# A minibinder for a staphylococcal transcriptional regulator

Our target is a winged helix-turn-helix transcriptional regulator from Staphylococcus.

Target sequence: QLCNRTLKSKWVLDIIFQLKISSLSFMQLLENIDGINKRILSLTLKKLKNEDIIKLANTEDKKYYLSNYGDTIFLIICELGYWNKENF

Starting binder: MSYDFIIDILFFALPSVVKNVINKYGGIDEDEVKEIAKKKLEKFIDTLVDMKEDDEEDKKKAKKKLYKALKKAIKAVVKEAKEQ

Backbone model:
């Protein structure tokens, strides 16, 4: 079954991909990621922050960005070919 | 330090890894696919654990757990990929 775990991992990877392109606010991430809602995005960002994969900028804009660990995860997923499928 | 989150991410990406190995090396048998995928992912596990842990014993424990989970996941994914 495409279960909540599979969709949850997809949204994690979507967030990492988006934040590699640019630092983004909560509302920008909500707008850019298909199928995610505010509750799920909030929980996912909290988990990613606790895992030190993303950080929240201490600025008025409150934009998220990838940590060094998050950048490394991005590079690994790229090397594995996940984002290099024809539809990406 | 919890690695369940990293395991979930790697397991989600693993079918793509297996397909890429099969496509790149064309005509290799199941055991060769498993070994190549294992080596690729073990190298990345090492990198991630080494960045996250400072203590050498904690590194060994985390790597051992992740390698074990990886071996099981590769076996399942390679079986499914060949059936498609």
């Amino acid at each position: 079954q495409l279960c909540n775990r599979t969709l949850k991992s997809k949204w994690v990877l979507d967030i990492i991909f988006q934040l590699k392109i640019s630092s983004l606010s909560f509302m920008q991430l909500l707008e850019n990621i298909d199928g995610i809602n505010k509750r799920i995005l909030s929980l996912t960002l909290k988990k990613l922050k606790n895992e030190d994969i993303i950080k929240l900028a201490n600025t008025e804009d409150k934009k998220y960005y990838l940590s060094n660990y998050g950048d490394t995860i991005f590079l690994i997923i790229c090397e594995l070919g996940y984002w290099n499928k024809e539809n990406f | 330090m919890s690695y369940d989150f990293i395991i979930d991410i790697l397991f989600f990406a693993l079918p793509s890894v297996v397909k890429n190995v099969i496509n790149k090396y064309g005509g290799i048998d199941e055991d060769e696919v498993k070994e190549i995928a294992k080596k690729k992912l073990e190298k990345f596990i090492d990198t991630l654990v080494d960045m996250k842990e400072d203590d050498e014993e904690d590194k060994k424990k985390a790597k051992k757990k992740l390698y074990k989970a990886l071996k099981k996941a590769i076996k399942a994914v390679v079986k499914e990929a060949k059936e498609q």

Every structure and outcome here is predicted, not measured, and real binding may differ.

## Phenylalanine 5 to valine, lysine 82 to methionine

Per the model, these substitutions probably enhance recognition of the target. In the binder's first helix, Val5 loses the ring's contact with target Val12, keeps Lys47, Leu48, Glu51 and Ile53, and adds a backbone hydrogen bond to Glu51. Met82 makes no lasting contact. Although we cannot separate their effects, this mutant becomes our working design.

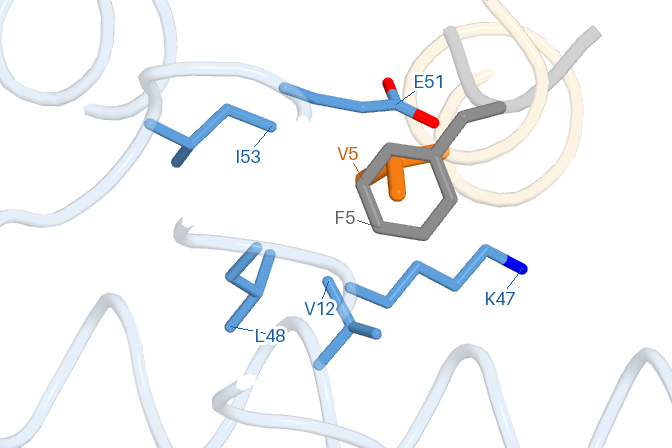
Phenylalanine 5 to valine beside target Val12, Lys47, Leu48, Glu51 and Ile53, with the old side chain gray, the new orange and the target blue. Throughout, dashed lines are the polar contacts of just the one model drawn; the text goes by what most predictions agree on, which may be fewer bonds.

## Aspartate 4 to asparagine

Introduced into the binder, this substitution leaves predicted affinity conserved. Asn4 removes a negative charge near target Glu51 and forms a backbone hydrogen bond with it, but binder Asp8 loses its salt bridge to Lys47. These changes may cancel, and we keep Asp4.

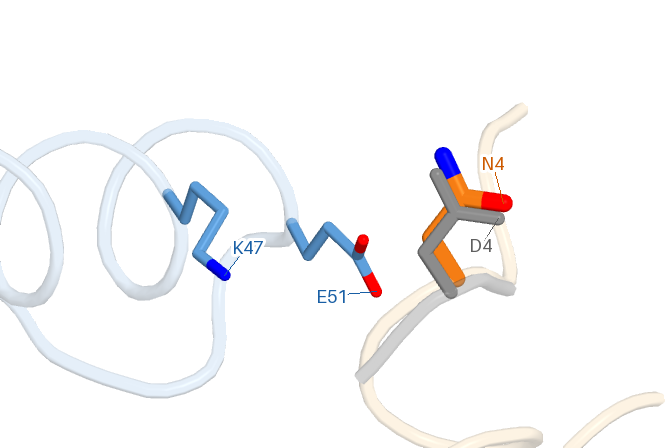
Aspartate 4 to asparagine, with target Lys47 and Glu51.

## Tyrosine 3 to asparagine, aspartate 8 to phenylalanine

The modelled interface after these substitutions is plausibly less stable. Tyr3 only grazes the target, whereas Asp8 forms salt bridges with target Arg5 and Lys47, which phenylalanine cannot do. That loss could matter, but the model cannot place this mutant reliably. We keep neither.

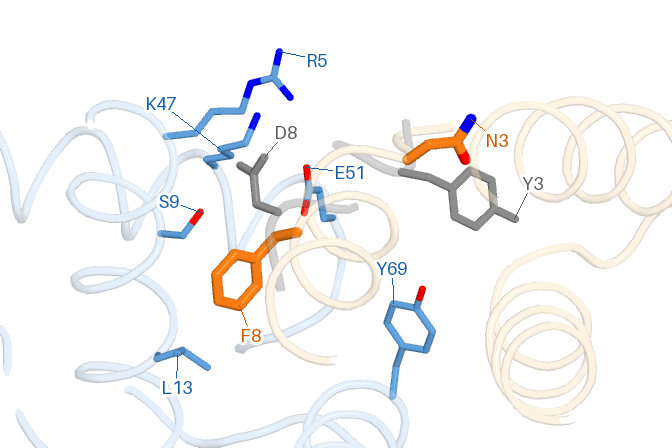
Tyrosine 3 to asparagine and aspartate 8 to phenylalanine, with target Arg5, Ser9, Lys47, Glu51 and Tyr69.

## Leucine 48 to valine

According to the model, this substitution probably leaves recognition intact. From the binder's second helix, Leu48 lies against target Tyr69, Thr72, Ile73 and Ile76. Valine reaches only Tyr69, but binder Thr47 now meets Ile76, perhaps compensating. Leucine stays.

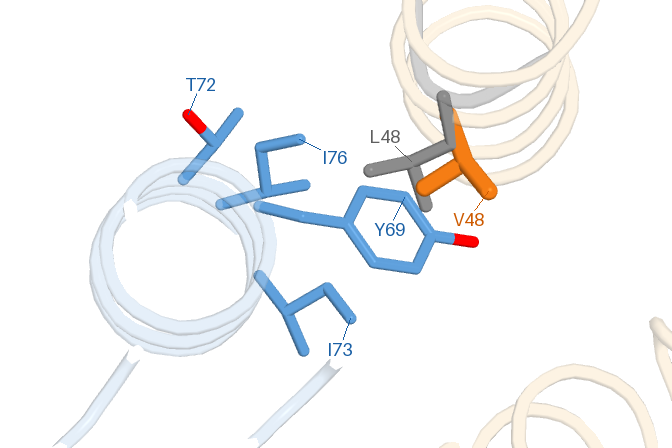
Leucine 48 to valine, with target Tyr69, Thr72, Ile73 and Ile76.

## Isoleucine 6 to valine, phenylalanine 44 to tyrosine

Together, these substitutions greatly improve predicted affinity. Val6 sits more loosely against target Tyr69 and Ile73. Tyr44 preserves the ring's packing against Ile76, Glu79 and Leu80 and adds a hydrogen bond to Glu79, while binder Asn20 gains target Trp83, Asn84 and Asn87. The new hydroxyl is an attractive explanation, but it is not tested alone. Both substitutions enter the working design.

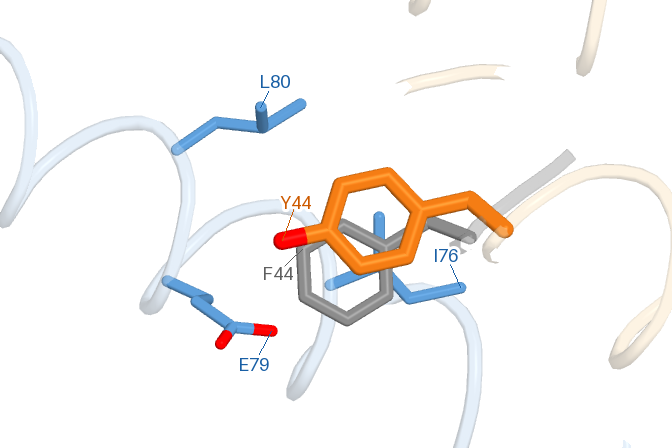
Phenylalanine 44 to tyrosine, with target Ile76, Glu79 and Leu80.

## Leucine 41 to isoleucine, leucine 48 to threonine

With this pair, the predicted interface is plausibly far less stable. Position 41 loses a faint contact with target Leu80, and Thr48 retains only Tyr69. Since similarly sized valine is tolerated in an earlier design, threonine's polarity may be the trouble, though Ile41 could contribute. We drop both.

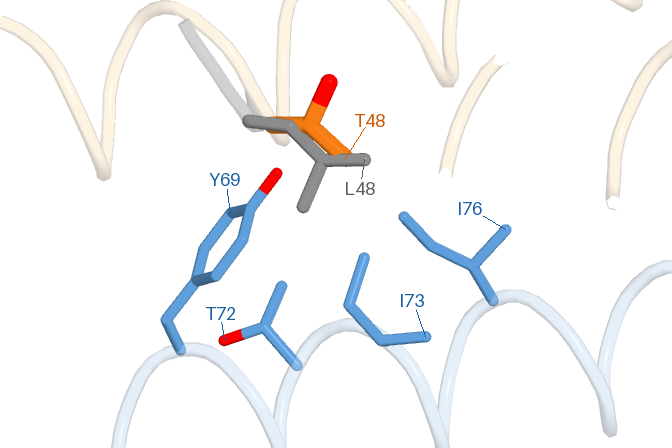
Leucine 48 to threonine, with target Tyr69, Thr72, Ile73 and Ile76.

## Phenylalanine 11 to lysine

Per the model, recognition probably survives this substitution unchanged. Phe11 merely brushes target Arg5, and lysine finds no lasting partner, so this position seems peripheral. The working design stands.

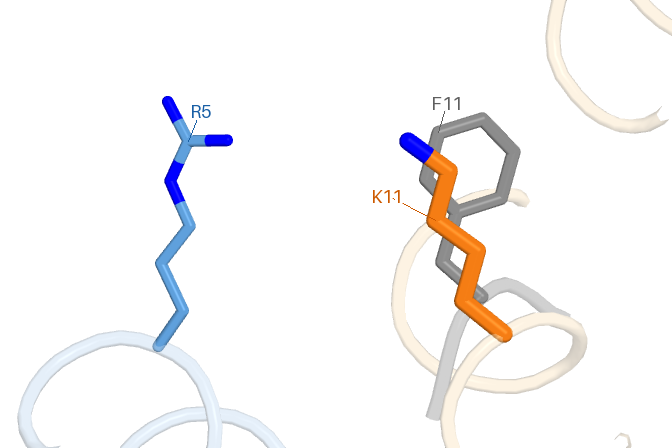
Phenylalanine 11 to lysine, with target Arg5.

## Valine 5 to leucine, serine 16 to leucine

Placed in the binder, these substitutions compromise predicted affinity. Leu5 keeps valine's partners, and position 16 trades a light touch on target Asn84 for packing against Gly81. However, binder Asp8 loses its salt bridge to Lys47, and binder Asn20 its hydrogen bond to Asn84. Added bulk may shift the helix, and we keep neither.

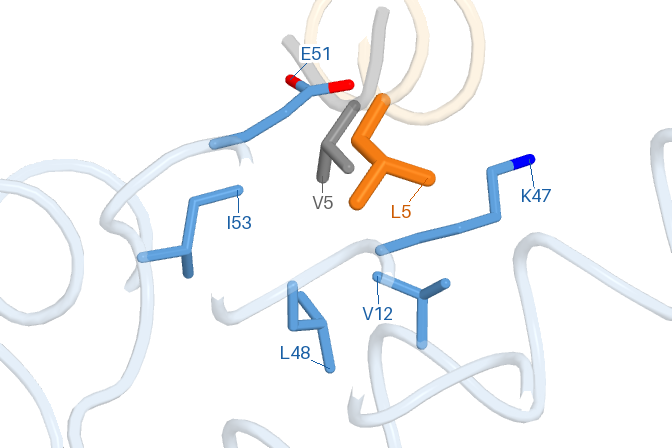
Valine 5 to leucine, with target Val12, Lys47, Leu48, Glu51 and Ile53.

## Leucine 48 to lysine

The modelled interface after this substitution is plausibly much less stable, and no reliable binding arrangement emerges. Leucine covers the largely nonpolar patch of target Tyr69, Thr72, Ile73 and Ile76, where burying a charge would presumably be costly. Leucine remains.

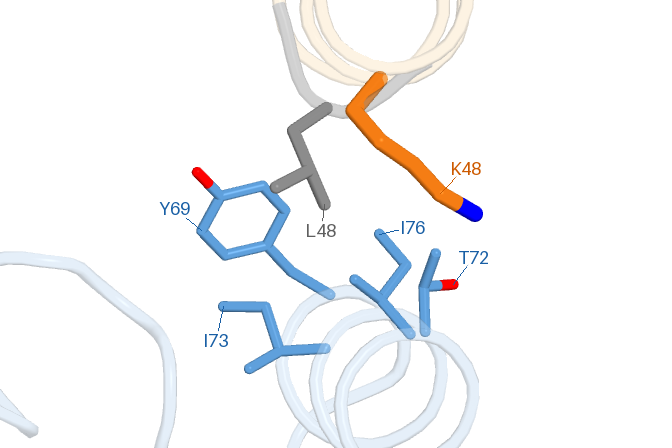
Leucine 48 to lysine, laid onto the working design's pose, with target Tyr69, Thr72, Ile73 and Ile76.

## Aspartate 4 to asparagine, isoleucine 9 to tyrosine

The model suggests that these substitutions probably impair recognition. Asn4 keeps the backbone hydrogen bond to target Glu51. Tyr9 holds Ile77 but exchanges Val12 for target Leu13 and Leu80. Because Asn4 alone is neutral in an earlier design, we suspect the large, polar-tipped ring suits this nonpolar site poorly. Neither carries forward.

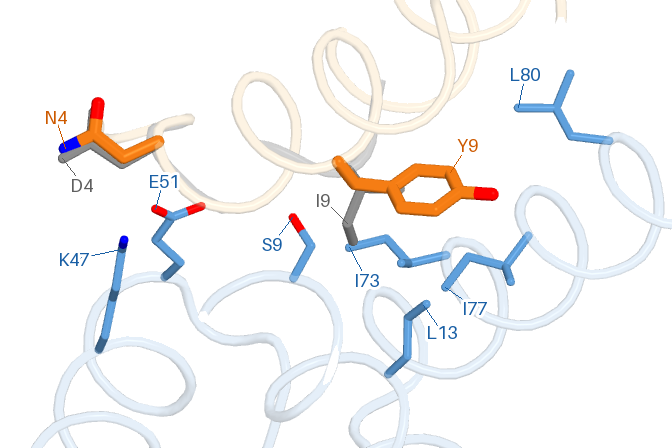
Aspartate 4 to asparagine and isoleucine 9 to tyrosine, with target Ser9, Leu13, Lys47, Glu51, Ile73, Ile77 and Leu80.

## Lysine 19 to arginine, leucine 48 to methionine

This pair gives the binder a lower predicted affinity. Position 19 has no lasting target contact either way. Met48 keeps target Tyr69, Ile73 and Ile76 but loses Thr72, so a flexible chain may fit less snugly than branched leucine. Its effect is not isolated, and we discard both.

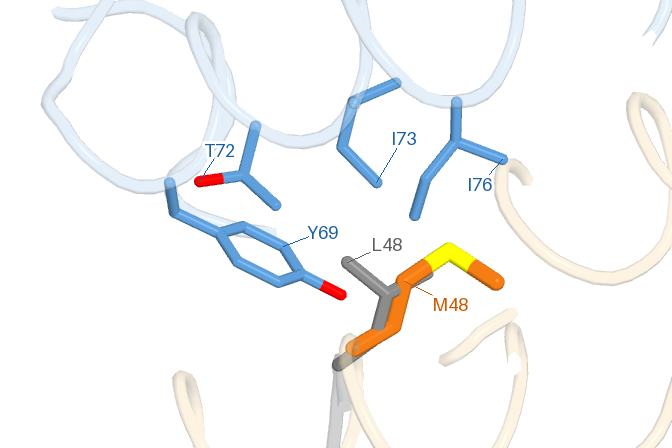
Leucine 48 to methionine, with target Tyr69, Thr72, Ile73 and Ile76.

## Asparagine 23 to arginine

After this substitution, the predicted interface is plausibly as stable as before. A glancing contact with target Asn87 becomes an equally faint one with Phe88. We keep asparagine.

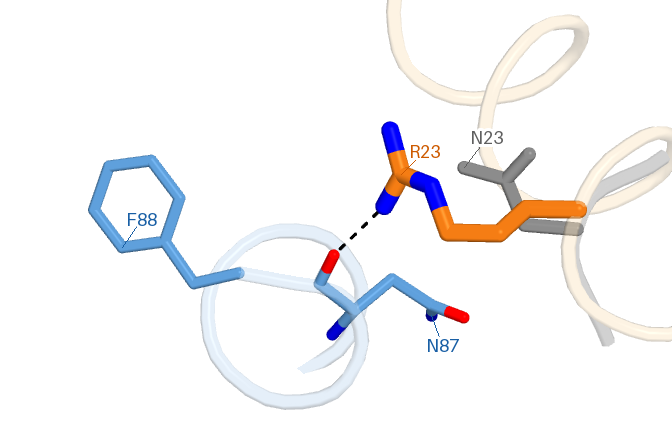
Asparagine 23 to arginine, with target Asn87 and Phe88.

## Asparagine 20 to glycine

Per the model, this substitution probably leaves recognition intact. Asn20 rests against target Trp83, Asn84 and Asn87 and hydrogen-bonds to Asn84, and glycine gives up nearly all of this. Those contacts apparently contribute little, so their loss is a weak explanation for other mutants' setbacks. The working design is unchanged.

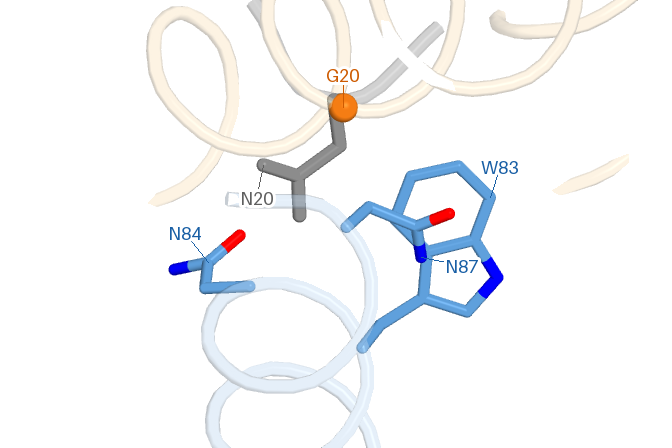
Asparagine 20 to glycine, with target Trp83, Asn84 and Asn87.

## Valine 21 to isoleucine, asparagine 23 to lysine

Introduced together, these substitutions conserve predicted affinity. Position 21 loses target Trp83, while Lys23 only skims Glu86 and Asn87. Again the target's C-terminal end seems to matter little, and we adopt neither.

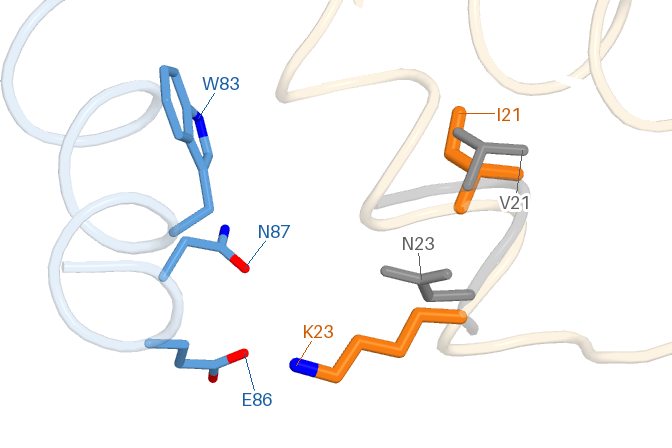
Valine 21 to isoleucine and asparagine 23 to lysine, with target Trp83, Glu86 and Asn87.

## Aspartate 8 to phenylalanine, leucine 48 to phenylalanine

The modelled interface with this pair is plausibly far less stable. Phe8 swaps salt bridges with target Arg5 and Lys47 for packing against Ser9 and Val12. Phe48 keeps Tyr69, Ile73 and Ile76 but loses Thr72. Lost charge pairing, an oversized ring or both could be responsible. We retain neither.

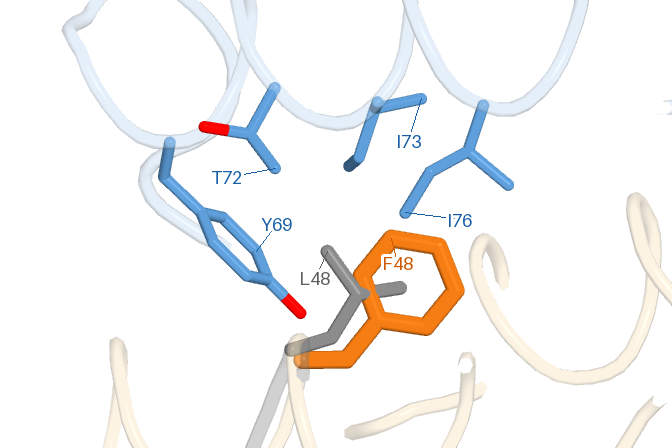
Leucine 48 to phenylalanine, with target Tyr69, Thr72, Ile73 and Ile76.

## Alanine 13 to leucine

According to the model, this substitution probably enhances recognition. In the binder's first helix, alanine reaches only target Leu80, whereas leucine also meets Ile77 and Tyr82, apparently filling spare nonpolar space. Binder Phe12 gains Tyr82, and binder Val17 and Lys40 gain Leu80. This mutant becomes the working design.

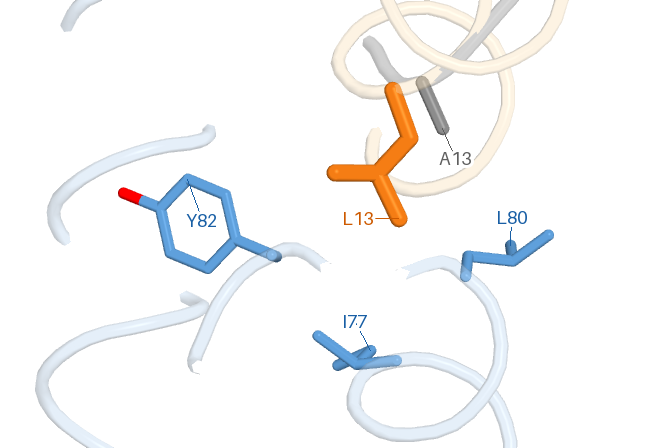
Alanine 13 to leucine, with target Ile77, Leu80 and Tyr82.

## Phenylalanine 12 to leucine, lysine 40 to methionine

In the binder, these substitutions compromise predicted affinity. Phe12 spans target Thr6, Ser9, Lys10, Leu13 and Tyr82, while leucine retains only Ser9 and Leu13. Position 40 moves from target Leu80 to Trp83. Losing the broad ring is a plausible cause, though not an isolated one. We drop both.

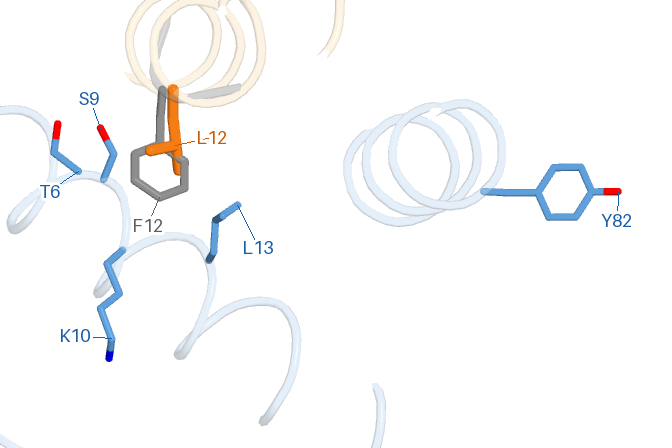
Phenylalanine 12 to leucine, with target Thr6, Ser9, Lys10, Leu13 and Tyr82.

## Leucine 13 to phenylalanine

The predicted interface after this substitution is plausibly as stable as before. The ring keeps target Ile77 and Leu80 and trades Tyr82 for the target's own Leu13. Either large nonpolar side chain seems to serve, and leucine stays.

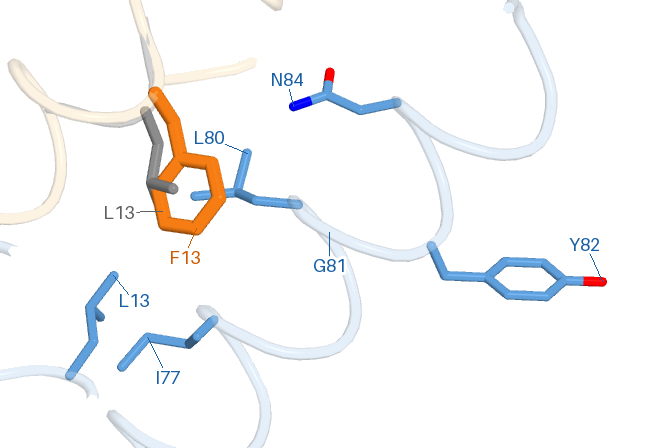
Leucine 13 to phenylalanine, with target Leu13, Ile77, Leu80, Gly81, Tyr82 and Asn84.

## Aspartate 4 to glutamate

Per the model, this substitution probably leaves recognition intact. Glu4 brings its negative charge near target Glu51 but preserves the backbone hydrogen bond, which may explain why the side chain matters so little. We keep aspartate.

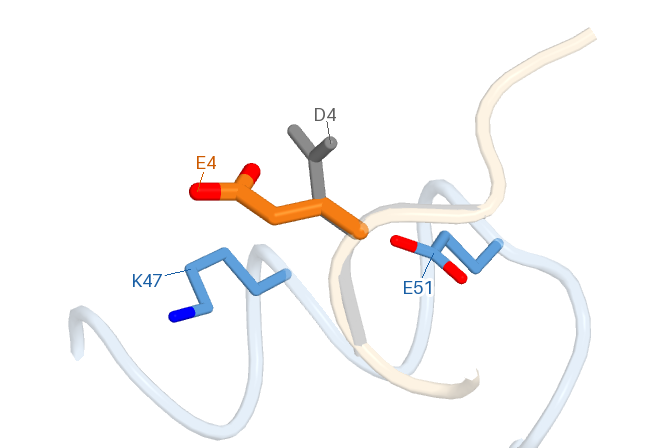
Aspartate 4 to glutamate, with target Lys47 and Glu51.

## What this target wants from a binder

Our best design carries Val5, Val6, Leu13, Tyr44 and Met82. Its interface is modelled with confidence, and its predicted binding is far better than the starting binder's.

Final binder: MSYDVVIDILFFLLPSVVKNVINKYGGIDEDEVKEIAKKKLEKYIDTLVDMKEDDEEDKKKAKKKLYKALKKAIKAVVKEAMEQ

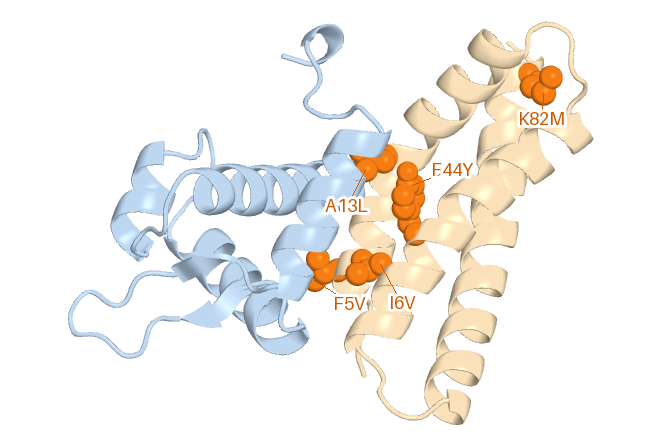
The final complex, with the target pale blue, the binder pale orange and the side chains that differ from the start as orange spheres.

The predictions favor two binder helices covering a largely nonpolar target surface. On the first, they favor compact Val5 beside target Leu48 and Ile53, aliphatic Ile9 against Val12 and Ile77, and a broad ring at position 12. Position 13 does best with leucine or phenylalanine reaching target Ile77 and Leu80.

On the second helix, they favor Tyr44, which packs against target Ile76 and Leu80 while hydrogen-bonding to Glu79. Position 48 suits a branched nonpolar side chain against target Tyr69, with leucine retained and valine tolerated.

The clearest thing to avoid is lysine at binder position 48. Threonine, methionine or phenylalanine there, phenylalanine at 8, tyrosine at 9 and leucine at 12 also fare poorly in the model, though only in paired substitutions. Binder positions 4, 11, 20, 21 and 23 tolerate the changes tried but offer no predicted gain.